Client: My target is the mRNA (guanine-N(7))-methyltransferase: MWQRWRLTEMEKRADSTKDLLSSKYSDPDTRFDICSCQFVYHYSFETYEQADMMLKNACGNLSPGGYFIGTTPNSFELVKRLEASETNSFGNDVYNVKFEKKGEYPLFGCKYDFHLEEVVDVPEFLVYFPLLEEMAKKHGMKLVYKMTFREFYEEKIKNEEHKMLLRRMQALEPYSTFGDSRLASDKPDDYEHAKEFIKDGKAKLPLGTLSKSEWEATSIYLVFAFEKQL

My starting binder is this nanobody: ELQLVESGGGLVQAGGSLTVSCAASGSISSIDIMGWSRQAPGKERELVAEIFSQGSTLYADTVKGRFTISRDNAKNTLYLQMNSLKPEDTAMYYCAARRFSITKYTVTEYWGQGTQVTVSG

Where do they meet?

Consultant: The site combines the target's helix residues Y48, E49, F76, V79, P130, L131, E134 and K138 with its loop residues Y105, L107, F108 and Y128. It is largely aromatic and aliphatic, with some charges, and the binder engages it mainly through CDR2 and CDR3. Numbering is sequential along each chain, not by an antibody scheme, and both chains have a Y105. All structures and binding effects here are computed estimates, untested by experiment.

Client: What does L58I in the binder's CDR2 do?

Consultant: It is predicted to be tolerated. L58 rests against target K138, and isoleucine keeps that contact while reaching target Y48. Binder Y105 also gains a hydrogen bond to target K146. These additions bring no clear benefit, so the starting design remains the baseline.

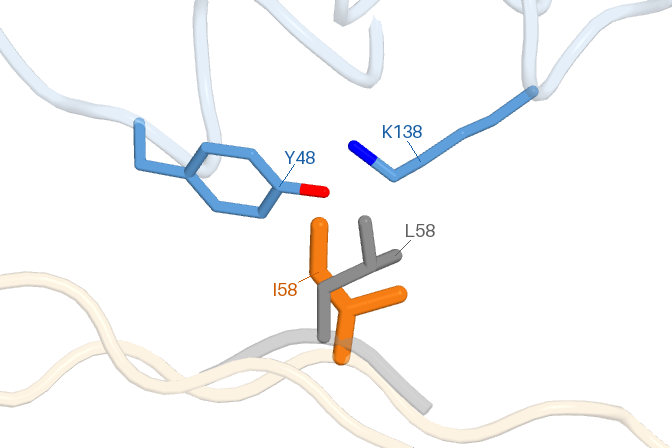
L58I with target Y48 and K138, showing the old side chain in gray, the new one in orange and target residues in blue. Each close-up shows one of several predicted models, with close polar atoms joined by dashes; the text counts only contacts that most of the models share.

Client: And E50K, also in CDR2?

Consultant: That is a predicted loss. E50 lies near the like charge of target E134, so lysine looks attractive on paper. However, the mutant has no reliable modeled placement, leaving no contacts to explain the result. E50 stays.

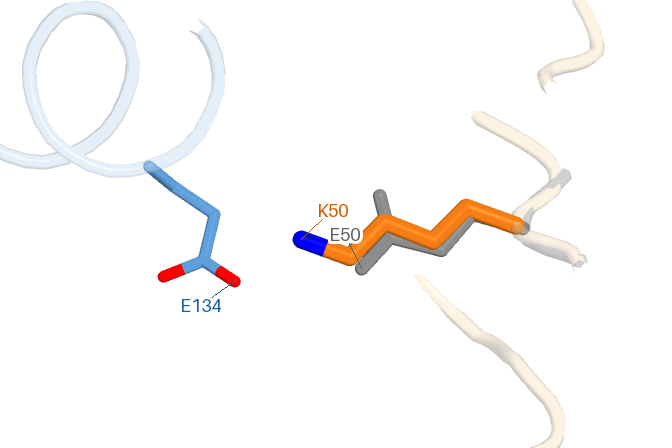
E50K laid onto the baseline's pose, with target E134.

Client: What about Y105W in the binder's CDR3?

Consultant: The edit is predicted to be damaging and is dropped. The tyrosine lies against target F76 and P130. Tryptophan may be too bulky there, though the mutant's binding position is too uncertain to tell.

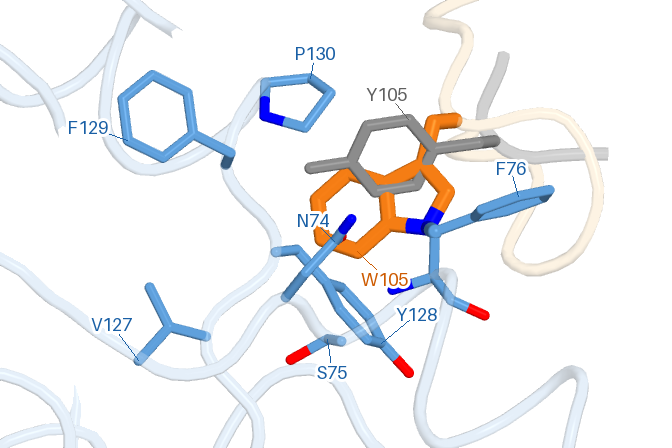
Binder Y105W among target residues including F76, Y128 and P130.

Client: How does D32T/L58I/T103I fare, with an edit in each CDR?

Consultant: It comes out about neutral in the predictions, and the baseline stands. T32 touches target L107 as D32 does, position 58 trades target K138 for Y48, and position 103 goes from grazing target F76 and V79 to grazing only F76. Binder F100 also loses target L107. The individual effects cannot be separated.

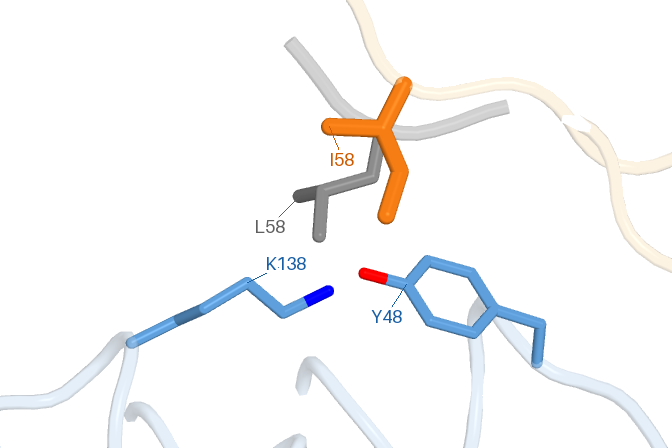
The L58I edit of this mutant, with target Y48 and K138.

Client: What happens with R98K in CDR3?

Consultant: It gives a predicted gain. Arginine forms a salt bridge with target E134, and lysine keeps it while also packing against that glutamate. The shorter side chain may fit more snugly, enough to outweigh its proximity to the positive target K137. This mutant becomes the baseline.

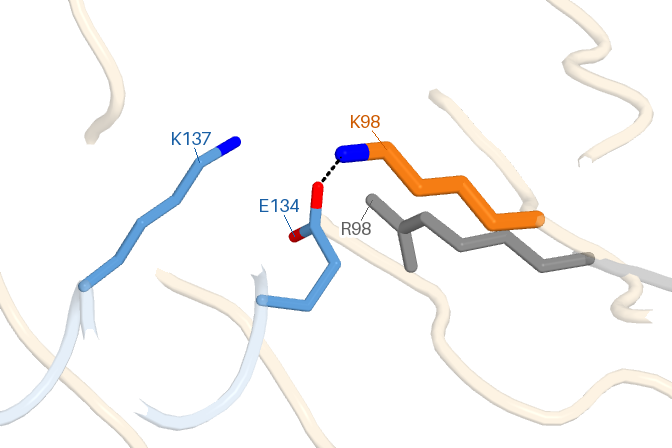
R98K with target E134 and K137.

Client: And T103W, further along CDR3?

Consultant: That is predicted to be damaging. In the baseline, T103 leans on target Y105, whereas the mutant finds no convincing bound arrangement. The large indole perhaps lacks room, and the edit is not kept.

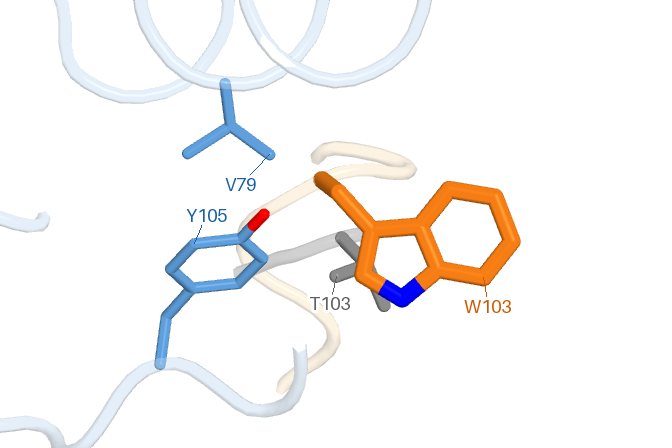
T103W with target V79 and Y105.

Client: What about T103V?

Consultant: Valine is predicted to be tolerated. It has nearly the shape of threonine and meets the same target Y105, which suggests the hydroxyl contributes little. The baseline still carries only R98K.

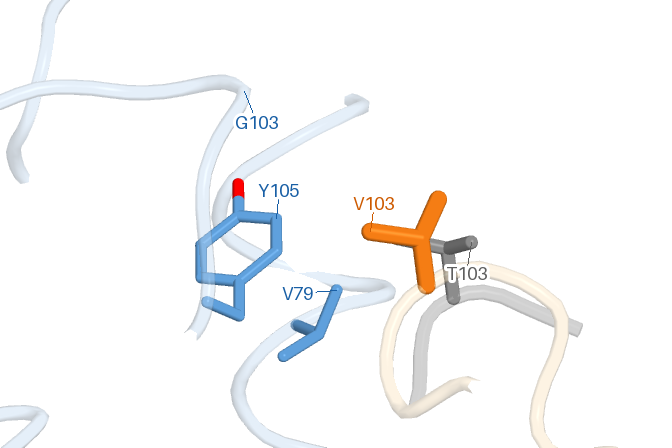
T103V with target V79, G103 and Y105.

Client: Back in CDR2, how does E50Q do?

Consultant: Little change is predicted. Glutamine replaces the like-charge pairing with a hydrogen bond to target E134. That sounds favorable, but the repulsion apparently costs little to begin with, and E50 remains.

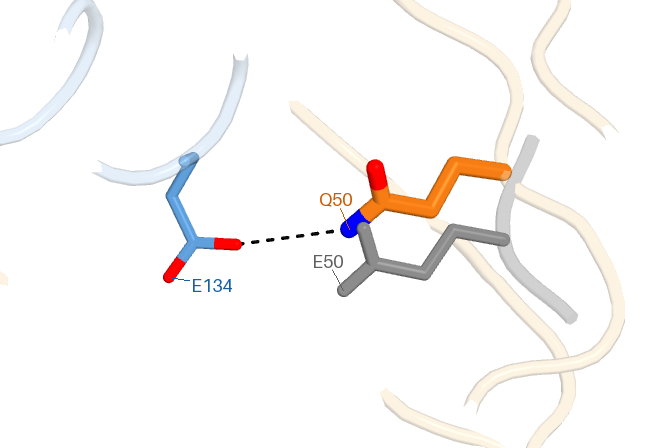
E50Q with target E134.

Client: What does F100Y do in CDR3?

Consultant: It brings a predicted loss. F100 nestles among target L107, Y128, P130 and L131, and tyrosine gives up the P130 contact. Its hydroxyl may be awkward in this largely nonpolar patch, shifting the ring. The baseline keeps phenylalanine.

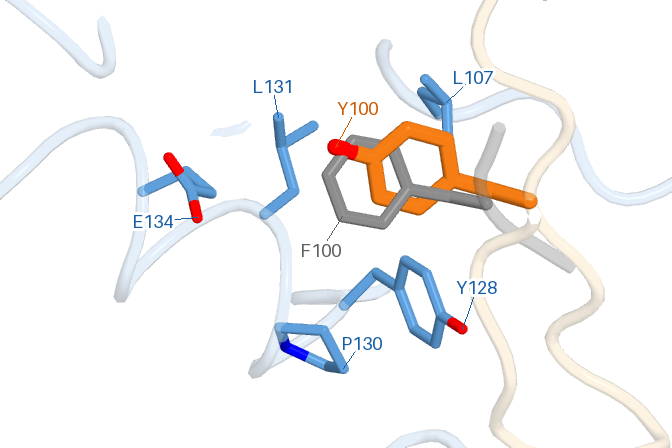
F100Y with target L107, Y128, P130, L131 and E134.

Client: And I102F in the same loop?

Consultant: This edit is predicted to be damaging. I102 sits against target V79, Y105 and Y128. Phenylalanine keeps those and adds target S75, F76 and L126, while binder F52 reaches target L131 and binder Q54 reaches target F108. The wider contacts do not explain the loss; the branched isoleucine may simply fit better, and it stays.

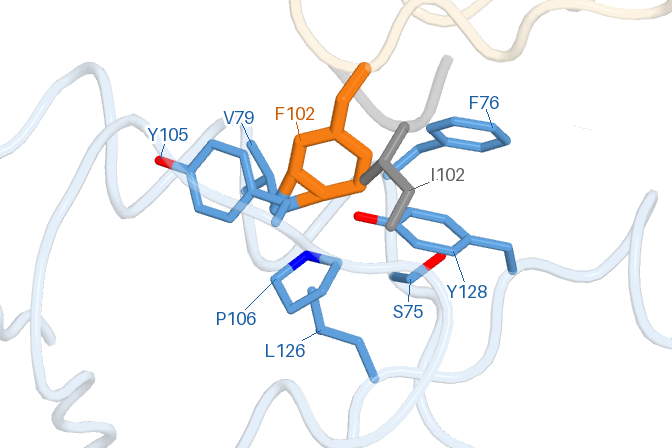
I102F among target residues including F76, V79, Y105 and Y128.

Client: How about L58F/S101N/T103V, spanning CDR2 and CDR3?

Consultant: The combination is predicted to be advantageous and becomes the baseline, with R98K retained. F58 lies against target K138 as leucine does. S101 only brushes target Y128, whereas N101 makes a backbone hydrogen bond to it. V103 keeps target Y105 and adds V79. Firmer seating of CDR3 is a plausible reason, but T103V alone is about neutral and neither other edit appears alone, so no single edit earns the credit.

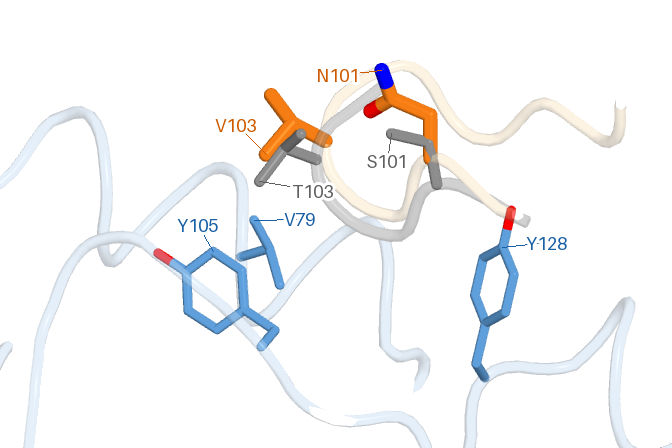
T103V and S101N with target V79, Y105 and Y128.

Client: What is the outcome for F52K in CDR2?

Consultant: A large predicted loss, so F52 stays. Its ring packs with the target aromatics Y48 and F108, and the lysine mutant cannot be placed with confidence. The likely cost is removing that ring and putting a charge against a hydrophobic surface.

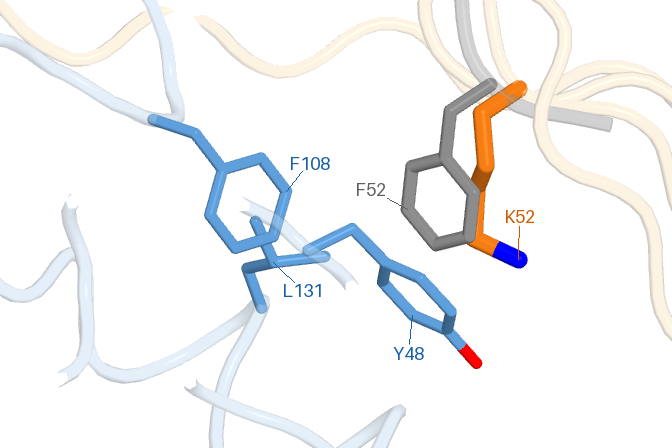
F52K with target Y48, F108 and L131.

Client: And F58I?

Consultant: It is predicted to be tolerated, leaving the baseline as it is. Either side chain contacts target K138, although in the mutant that lysine loses its packing with binder framework residue L47 and its salt bridge with binder E50. Position 58 seems not to need a ring.

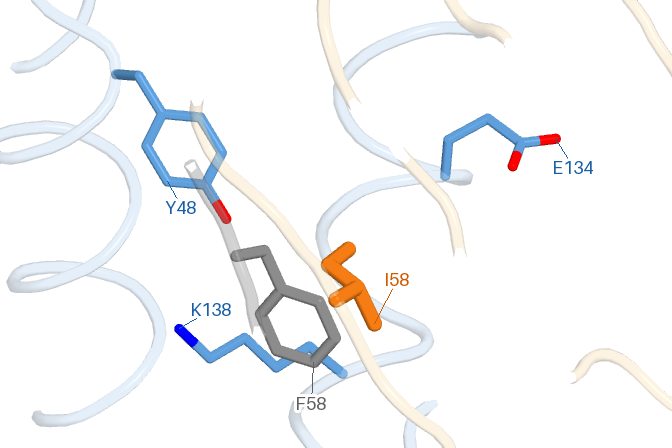
F58I with target Y48, E134 and K138.

Client: What about S56G in CDR2?

Consultant: The predicted effect is neutral. Serine touches target Y48 and hydrogen bonds to target E49, while glycine scarcely reaches either. Binder F52 gains target L131, which may compensate, or the serine's contacts may be worth little. The baseline keeps S56.

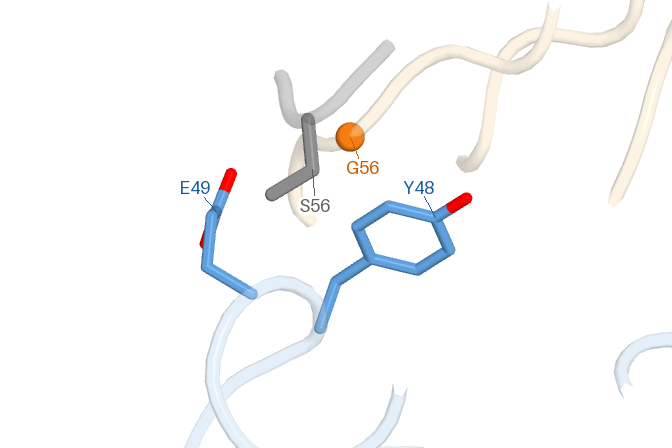
S56G with target Y48 and E49.

Client: How does E50K fare on this baseline?

Consultant: It is predicted to be damaging here too, and is set aside. E50 now forms a salt bridge with target K138. Lysine instead bridges to target E134 and hydrogen bonds to its backbone, but binder L47 loses target K138 and binder S56 loses its bond to target E49. The new pairing seems to come at its neighbors' expense.

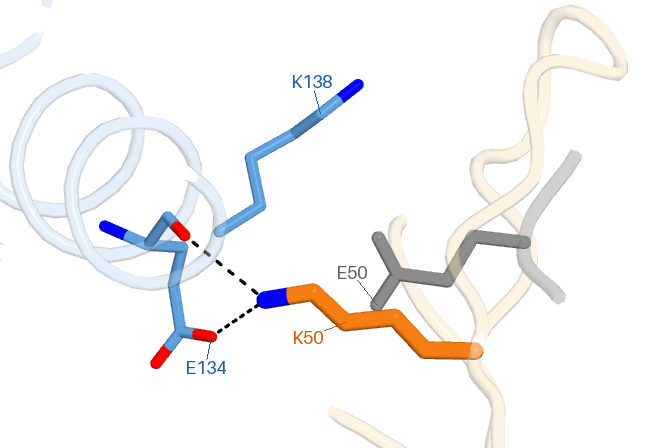
E50K with target E134 and K138.

Client: And F52Y in CDR2?

Consultant: That is predicted to be advantageous, and it joins the baseline. Tyrosine preserves the ring's contacts with target Y48 and F108 and adds a hydrogen bond to target K138. The hydroxyl probably helps because it finds a polar partner without sacrificing the packing.

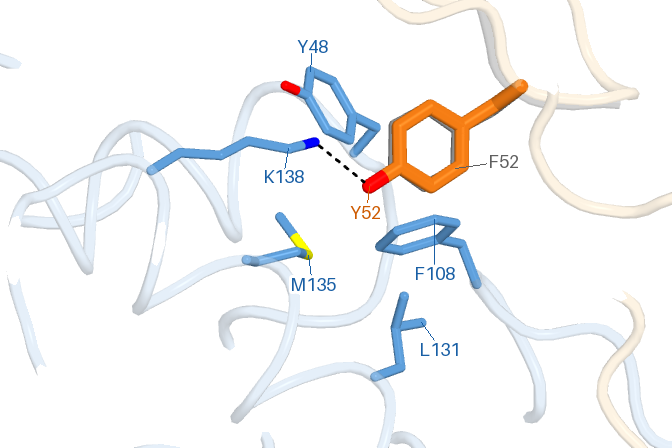
F52Y with target Y48, F108, L131, M135 and K138.

Client: Which design is best overall?

Consultant: It is F52Y/L58F/R98K/S101N/T103V, a large predicted gain over the start, with moderate confidence in the modeled interface. Its sequence is: ELQLVESGGGLVQAGGSLTVSCAASGSISSIDIMGWSRQAPGKERELVAEIYSQGSTFYADTVKGRFTISRDNAKNTLYLQMNSLKPEDTAMYYCAAKRFNIVKYTVTEYWGQGTQVTVSG

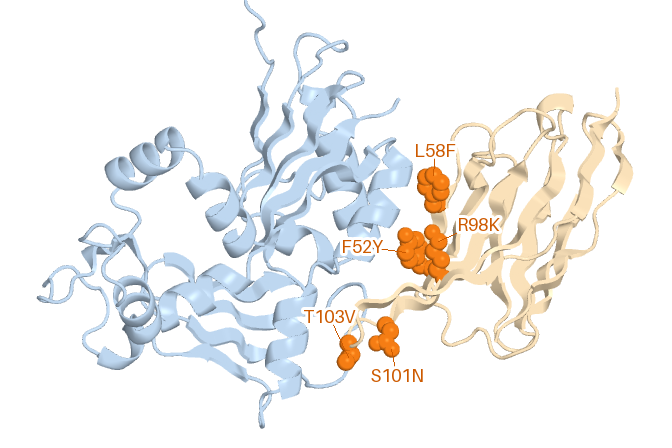
The whole final complex, with the target pale blue, the binder pale orange and side chains that differ from the start as orange spheres.

Client: So what does this target want from a binder?

Consultant: The predictions favor closely fitted hydrophobic side chains in CDR3: F100 against target L107, Y128, P130 and L131, I102 against target V79, Y105 and Y128, and binder Y105 against target F76 and P130. They favor lysine at binder position 98 to pair with target E134, and an aromatic at 52, preferably tyrosine, to cover target Y48 and F108 while bonding to K138. Binder N101, with its backbone bond to target Y128, is favored in combination with F58 and V103.

There is latitude at binder position 58 for leucine, isoleucine or phenylalanine, at 56 for serine or glycine, at 103 for threonine or valine, and at 50 for glutamate or, on an earlier baseline, glutamine. The predictions argue against lysine at binder positions 50 and especially 52, tyrosine at 100, phenylalanine at 102, and tryptophan at 103 or 105.